Client: This site on a nucleotidyltransferase domain-containing protein from an Actinomycetes bacterium mixes charged helix side chains, hydrophobic patches and exposed strand backbone. How can a nanobody satisfy all three?

The target is: MTKLDLEKIERKKTERKELLQSSLERLLPQLESMGAVKVVVFGSLADGTIHSRSDLDILVIMPQERSGREWSHLIYSKIDRAIASDILVFNTVELAEEVKANVFLQHVLEGGRSVFEKDS

The starting nanobody is: QVQLVESGGGLVQAGGSLRLSCAASGADFSKLTMTWFRQAPGKEREFVAAVIGGTGSTTYLPSVKGRFTISRDNAKNTVYLQMSSLKPEDTAVYYCGGTKDLVVLGPEDIDYWGQGTQVTVSS

Predicted starting complex, target first:
């Protein structure tokens, strides 16, 4: 692998990181306007393991007036996304119950990066 | 070219409080994520707190959560760190940092640094 090849790989990682960051910047106001309680970034952007095809992974916590499934349908239908995004949606009640036994969700909440949280 | 200037450091007894300030010039401050990092002698620069551009959401190092509060005044282009219940372990040079990124993993993500201000907590 040449120096030029390594430099090309680093440029692609930097470009992907910038794209993921700008996509997140575009998503947050939309989620806030829909009533989001909290947004947590996880996956490669949160742990620094970005590669050229990394997706934006976020956990969105919504109010309890709708189920997480109903909220997920609304978010996917209304949110303008620039890139492929893995959006996990829970309402506050579902989150509190699911976190008790869901190891993946526990890891997301402990190791993820909170980027929005509604004040009380 | 963005310039960041910290102030408010000093010597304080354990249990005491200090308020650090960081004045910014030369940038669209309201869109920057503003951060505080700290560095104790012989250690690497450690993330302390951030206030995200746009949304204003805050994040904290777990060991300072509940004791430290980051805030920003966009009209004055200033970010603050209110430190309470200070411990000798909080002794460090505190650095203000700025970035366009919303997720800050470490010091390599910071685009602009201040010069630092010393905080010393005596027992």
């Amino acid at each position: 692998m040449t120096k030029l090849d390594l430099e090309k790989i680093e440029r692609k990682k930097t470009e992907r990181k910038e794209l993921l960051q700008s996509s997140l910047e575009r998503l947050l106001p939309q989620l806030e306007s829909m009533g989001a309680v909290k947004v947590v970034v996880f996956g490669s952007l949160a742990d620094g393991t970005i590669h050229s095809r990394s997706d934006l992974d976020i956990l969105v916590i919504m109010p309890q007036e709708r189920s997480g499934r109903e909220w997920s349908h609304l978010i996917y239908s209304k949110i303008d996304r620039a890139i492929a995004s893995d959006i996990l949606v829970f309402n506050t009640v579902e989150l509190a119950e699911e976190v008790k036994a869901n190891v993946f969700l526990q890891h997301v909440l402990e190791g993820g990066r909170s980027v929005f949280e509604k004040d009380s | 070219q963005v310039q960041l200037v910290e102030s408010g450091g000093g010597l304080v007894q354990a249990g005491g409080s200090l308020r650090l300030s960081c004045a910014a010039s030369g940038a669209d401050f309201s869109k920057l994520t503003m951060t505080w990092f700290r560095q104790a002698p012989g250690k690497e620069r450690e993330f302390v707190a951030a206030v995200i551009g746009g949304t204003g959401s805050t994040t904290y190092l777990p060991s300072v959560k509940g004791r430290f509060t980051i805030s920003r005044d966009n009209a004055k282009n200033t970010v603050y760190l209110q430190m309470s219940s200070l411990k000798p372990e909080d002794t460090a040079v505190y650095y203000c940092g700025g970035t366009k990124d919303l997720v800050v993993l470490g010091p390599e993500d910071i685009d602009y640094w201040g010069q630092g201000t010393q905080v010393t907590v005596s027992s």

Consultant: Initially, its CDR3 lies against target K17, Q21, V41, L45 and R113, while CDR2 meets target V115 and F116. Numbering is sequential along each chain, not an antibody scheme. Every structure and binding effect here, however believable, is computed rather than measured. Each candidate is compared with the template, the best design so far.

Client: Is S57E with V103Y likely to make the binder stickier?

Consultant: No, likely less sticky. In the template, binder S57 in CDR2 touches target V115 and F116, and V103 in CDR3 nestles against target V41, L45 and R113. The candidate has no reliable placement. Added charge or bulk may fit these largely hydrophobic spots poorly.

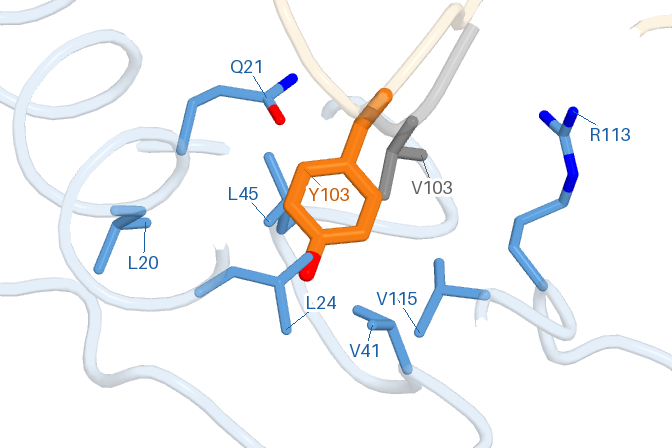
V103Y overlaid on the template's pose near target V41, L45 and R113, with the old side chain gray, the new one orange and target residues blue. Only one of the repeated predictions is pictured each time, with dashes for its possible hydrogen bonds; the text goes by what most predictions agree on, which may be fewer bonds.

Client: Is I52L with V104W expected to enhance or reduce affinity?

Consultant: Expected to reduce it. Binder I52 in CDR2 rests against target V115, and the V104 backbone in CDR3 hydrogen-bonds to target R113. The candidate's position is too uncertain to show which mutation is responsible.

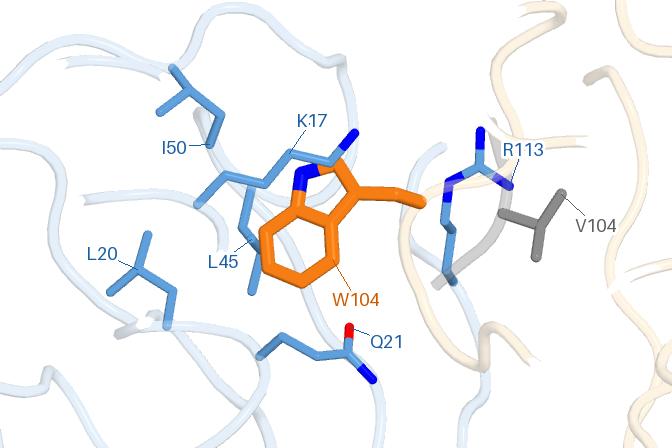
V104W near target K17, L20 and L45.

Client: Would L102Y with V103F be preferred over the template?

Consultant: No, the template is predicted to bind better. Binder L102 lies against target L24 and E25, and both mutated residues hydrogen-bond to target Q21 through their backbones. No trustworthy arrangement emerges with the adjacent rings, which may crowd this stretch of CDR3.

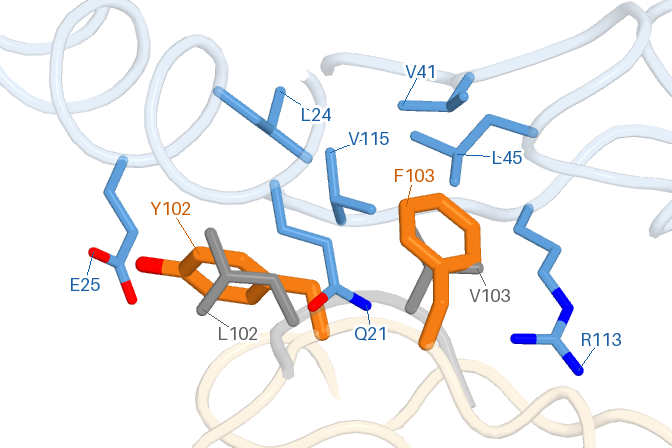
L102Y and V103F near target Q21, L24 and V41.

Client: Tell me whether D101W affects binding.

Consultant: It seems to: predicted binding improves. Binder D101 in CDR3 forms a salt bridge with target K17, whereas tryptophan spreads across K17, E18 and Q21. Its broad ring probably covers the nonpolar stems of these helix side chains. Binder K100 gains a salt bridge to target E18, and S57 gains hydrogen bonds to target S114, though V103 loses its Q21 bond and V41 contact. This becomes the template.

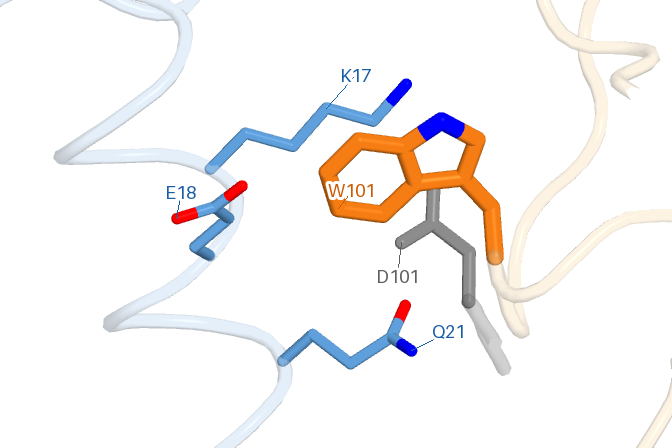
D101W beside target K17, E18 and Q21.

Client: Is S57K with T59A likely to make it stickier?

Consultant: No, likely far less sticky, with no dependable pose. Binder S57 now hydrogen-bonds to target S114, while its CDR2 neighbor T59 only grazes R113 and S114. Swapping a compact hydroxyl for a long cation may disrupt the fit along the strand, although T59A could contribute.

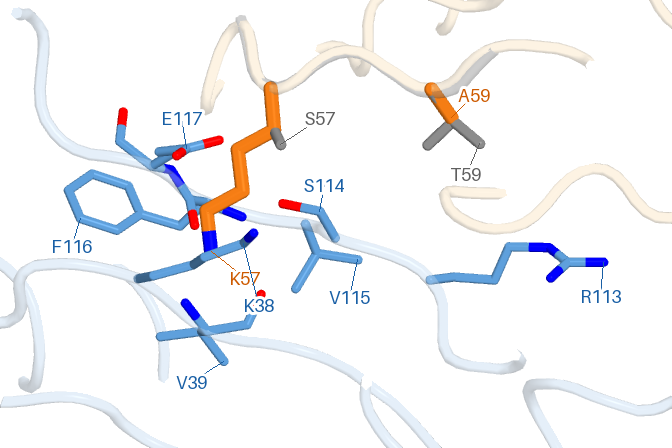
S57K and T59A overlaid on the template's pose near target S114, V115 and F116.

Client: Should we expect K100T with L102G to enhance or reduce affinity?

Consultant: Expect a large reduction, and the candidate cannot be placed with confidence. Threonine cannot replace binder K100's salt bridge to target E18. Glycine removes the L102 side chain from target Q21 and L24, and may also loosen CDR3.

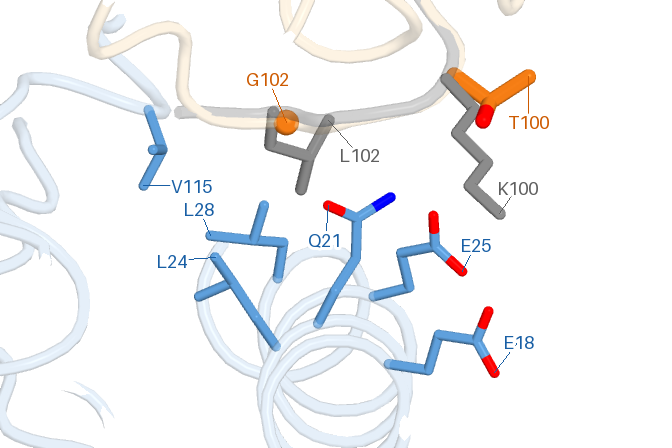
K100T and L102G overlaid on the template's pose near target E18, Q21 and L24.

Client: Would L102K with D109K be preferred for engaging the target?

Consultant: No, the template is predicted to bind far better. Binder D109 in CDR3 pairs with target K17, so lysine would turn attraction into repulsion. L102K also brings charge beside hydrophobic target L24. Both explanations are inferences, since no convincing complex forms.

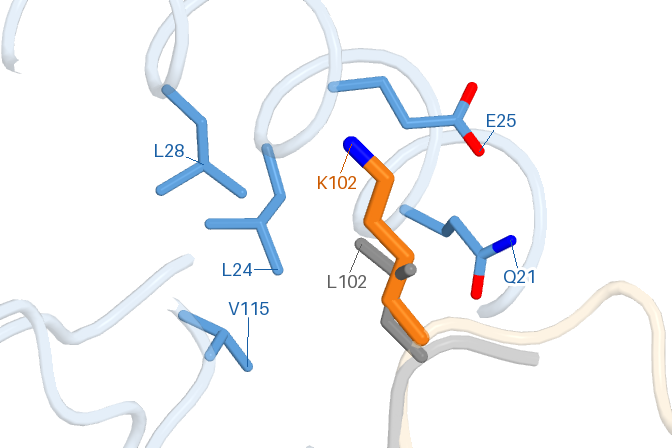
L102K overlaid on the template's pose near target Q21, L24 and E25.

Client: Does V104W with G106D affect binding?

Consultant: It seems to: modelled binding improves. Binder V104 only brushes target R113, but tryptophan reaches K17 and L20, plausibly burying more nonpolar surface. G106, also in CDR3, has no lasting contact, and aspartate just skims target A46. Binder T59 gains a hydrogen bond to the target S114 backbone, and V103 regains V41 and trades packing against R113 for a backbone bond to it.

Both mutations enter the template. The earlier V104W candidate carried I52L and lacked W101, so context evidently matters.

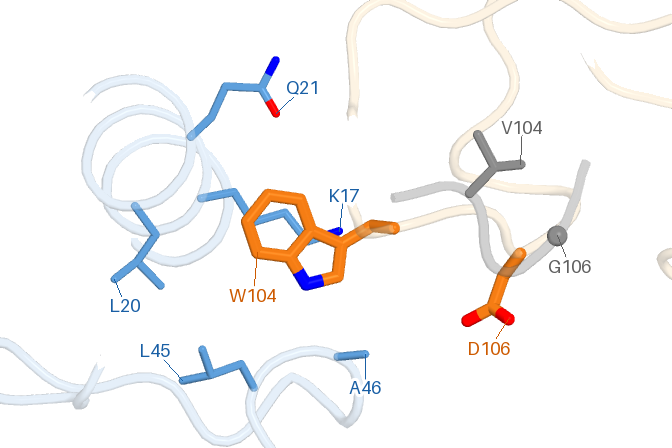
V104W and G106D near target K17, L20, L45 and A46.

Client: Is T58R with L105Y likely to make the binder stickier?

Consultant: Yes, likely much stickier, and both are carried forward. Binder position 58 in CDR2 hardly meets target S114 either way, and position 105 in CDR3 leans on target R113 before and after. An aromatic ring can stack favorably with arginine, but these unchanged partners neither explain so large a gain nor single out one mutation.

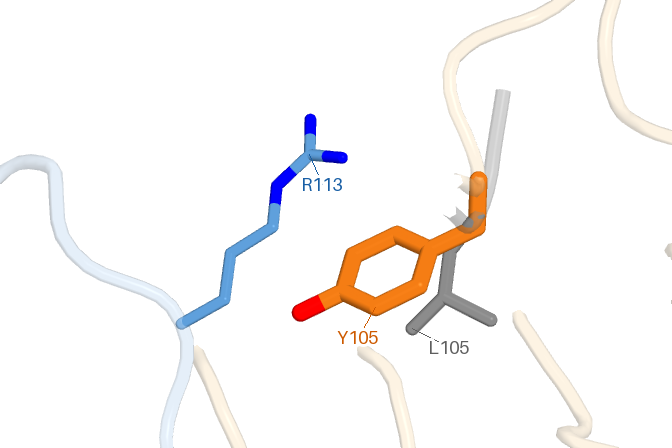
L105Y beside target R113.

Client: Is V103L expected to enhance or reduce affinity?

Consultant: Expected to reduce it. Leucine keeps valine's contact with target V41 and its backbone bond to R113, and additionally reaches L24. The extra contact brings no benefit, suggesting that valine's compact, branched shape suits this recess better.

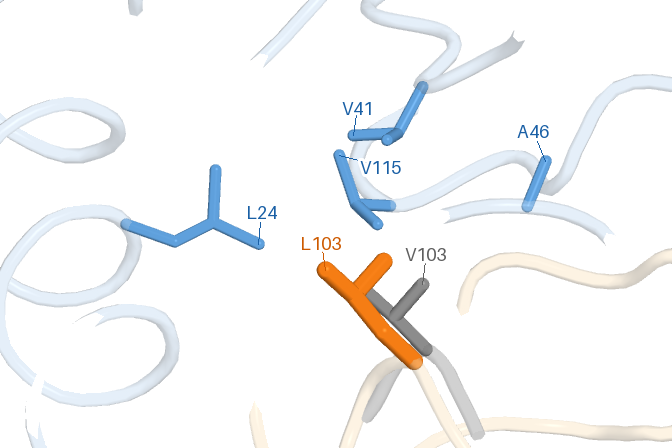
V103L near target L24, V41 and V115.

Client: Would P107E be preferred over the template?

Consultant: No, the template is predicted to bind better. Neither residue at this CDR3 position makes a lasting target contact, yet the interface shifts. Binder I52 and S57 lose target V115, and S57 loses its bond to the F116 backbone. New contacts, binder T55 with V115, L102 with L24 and V103 with K17, apparently fail to compensate. Proline may help by holding the loop's shape.

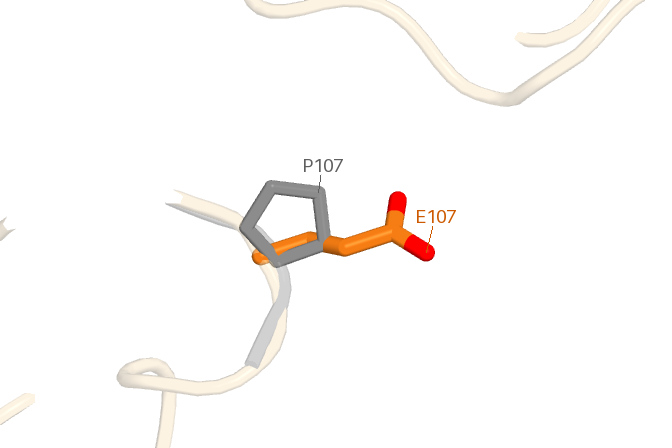
P107E with the template overlaid on the new pose, and no target residue close enough to draw.

Client: Tell me whether V103F with D106E affects binding.

Consultant: It seems to: predicted binding weakens. In this template, binder D106 forms a salt bridge with target R113, which glutamate preserves. Phenylalanine keeps target V41 and adds packing against L24, L45, R113 and V115. As with leucine, a larger residue at 103 touches more without helping, though the longer acid may share the blame.

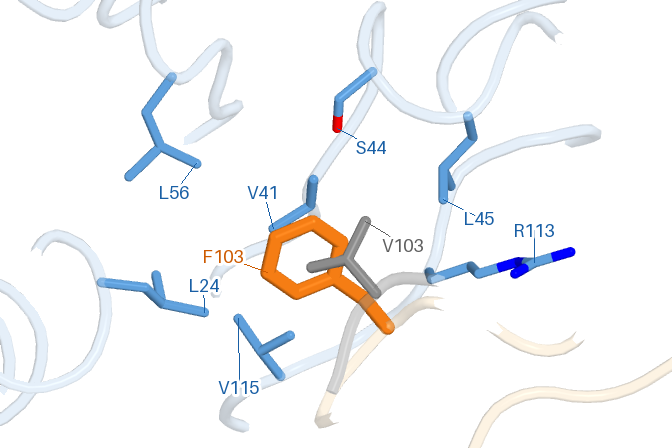
V103F among target L24, V41, L45, R113 and V115.

Client: Is I52A with L102K likely to make it stickier?

Consultant: No, likely far less sticky, and its placement is unresolved. Alanine offers less surface than binder I52 to target V115, while lysine replaces the leucine lying against target Q21. Both candidates containing L102K fare badly, but neither isolates it.

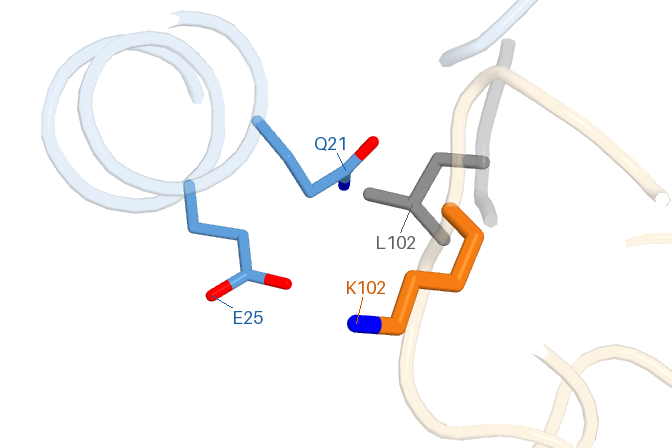
L102K near target Q21 and E25.

Client: Is W101N expected to enhance or reduce affinity?

Consultant: Expected to reduce it sharply. Binder W101 now covers target T14, K17, E18 and Q21, and with asparagine no credible pose remains. This lone mutation points to the ring as an anchor that a small polar side chain cannot replace.

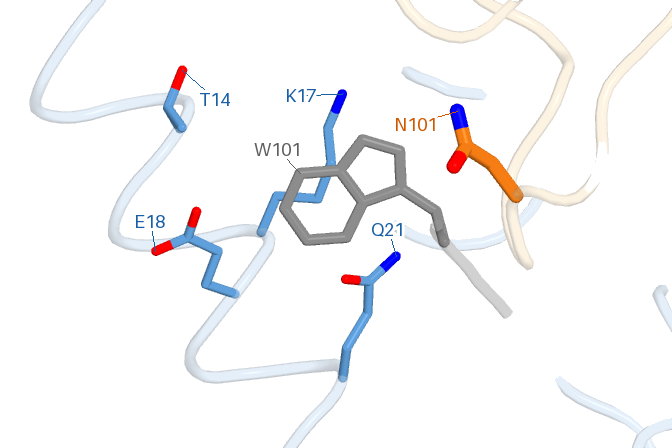
W101N near target T14, K17, E18 and Q21.

Client: Would T59G with W104F be preferred?

Consultant: No, the template is predicted to bind far better. Glycine loses binder T59's hydrogen bond to the target S114 backbone. W104 touches target K17, L20 and I50 and hydrogen-bonds to the L45 backbone; phenylalanine, smaller and lacking a ring NH, loses all of that. It makes only a backbone bond to target R113, which binder V103 now also leans on. Either mutation could drive the decline.

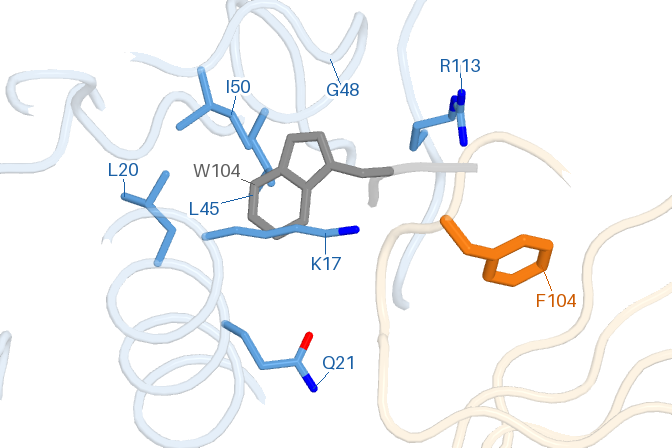
W104F near target K17, L20, L45, I50 and R113.

Client: Does R58Q with D106F affect binding?

Consultant: It seems to: computed binding weakens greatly. Binder position 58 stays on the fringe of target S114. Phenylalanine gives up D106's salt bridge to target R113 and settles against D47 and G48, while binder V103 gains packing against R113. The lost charge pair is a plausible cause, but an indirect role for R58 remains possible.

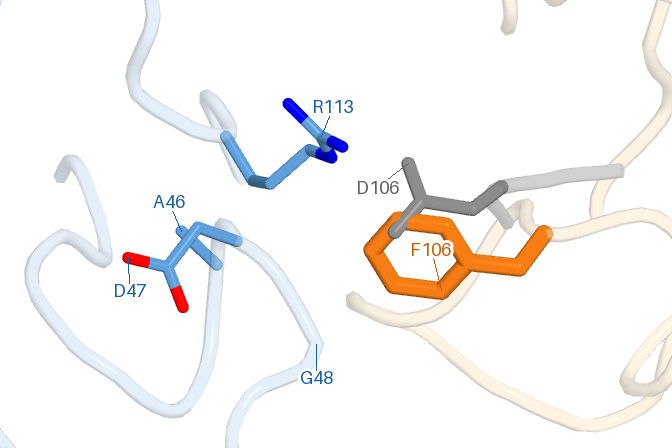
D106F near target D47, G48 and R113.

Client: Is T59V with W101F likely to make the binder stickier?

Consultant: No, likely far less sticky, with no well-defined complex. Valine resembles binder T59 in shape but has no hydroxyl to offer target S114. Phenylalanine offers the target helix a smaller ring than W101. Conservative as both look, together they are poorly tolerated.

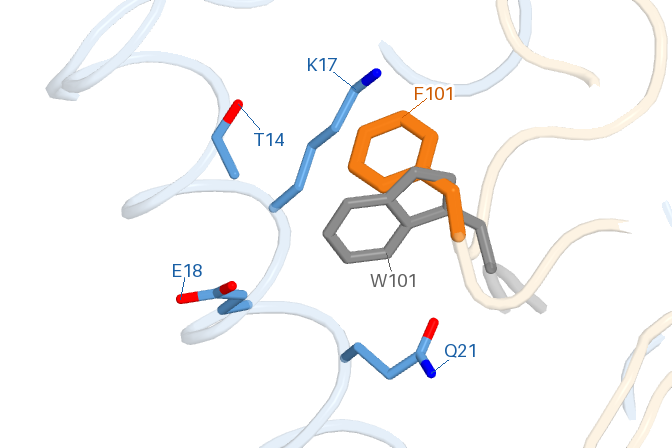
W101F overlaid on the template's pose near target T14, K17, E18 and Q21.

Client: Is W101D with W104V expected to enhance or reduce affinity?

Consultant: Expected to reduce it greatly, leaving the pose uncertain. Restoring these starting residues removes the binder rings on both sides of target K17, one reaching T14 and E18, the other L20 and I50. The other retained mutations apparently cannot hold the interface without them.

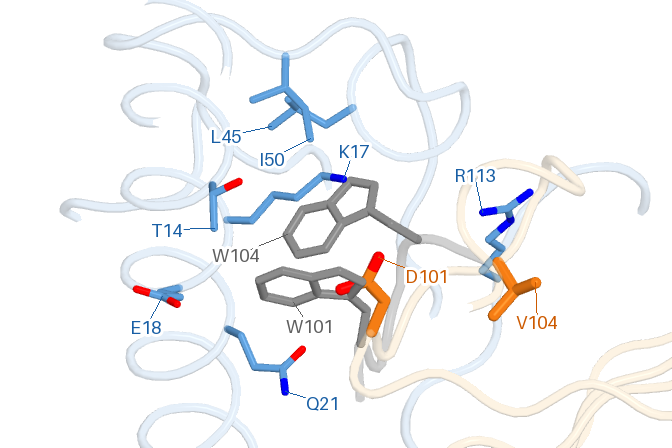
W101D and W104V overlaid on the template's pose near target K17, E18, L45 and I50.

Client: Which design comes out best?

Consultant: The one carrying T58R, D101W, V104W, L105Y and G106D. It is predicted to bind far better than the start, with a confidently modelled interface.

Its sequence is: QVQLVESGGGLVQAGGSLRLSCAASGADFSKLTMTWFRQAPGKEREFVAAVIGGTGSRTYLPSVKGRFTISRDNAKNTVYLQMSSLKPEDTAVYYCGGTKWLVWYDPEDIDYWGQGTQVTVSS

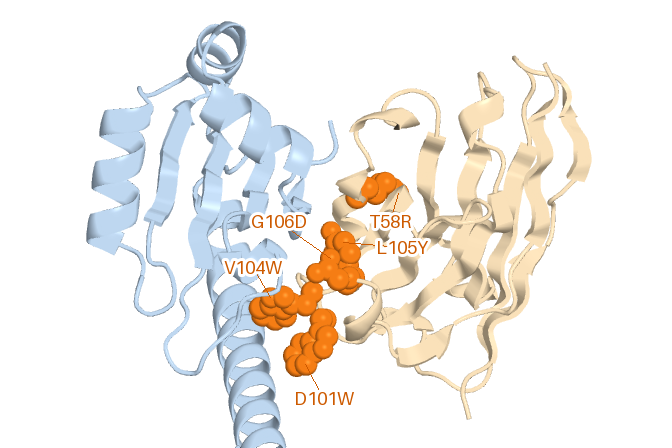
The whole final complex, with the target pale blue, the binder pale orange and side chains that differ from the start as orange spheres.

Client: So what does this target want from a binder?

Consultant: The predictions favor broad rings against its helix, namely tryptophans at binder positions 101 and 104 around target K17. The evidence is cleanest for W101, which is tested alone. They also favor complementary charges: binder K100 with target E18, D109 with K17, and D106 with R113, where Y105 also rests.

Between those anchors, the models prefer leucine at binder 102 against target Q21, compact valine at 103 against V41, and proline at 107, probably for loop shape. Along target S114 to F116, they favor hydrophobic I52 and the small hydroxyl residues T55, S57 and T59 in CDR2, although T55 is untested and the others change only in pairs. R58 accompanies a large predicted gain without an evident contact role.

The predictions argue against shrinking the tryptophans, enlarging position 103, breaking the charge pairs, or putting long charged side chains at 57 or 102. Here, shape and chemical fit appear to matter more than touching additional target residues.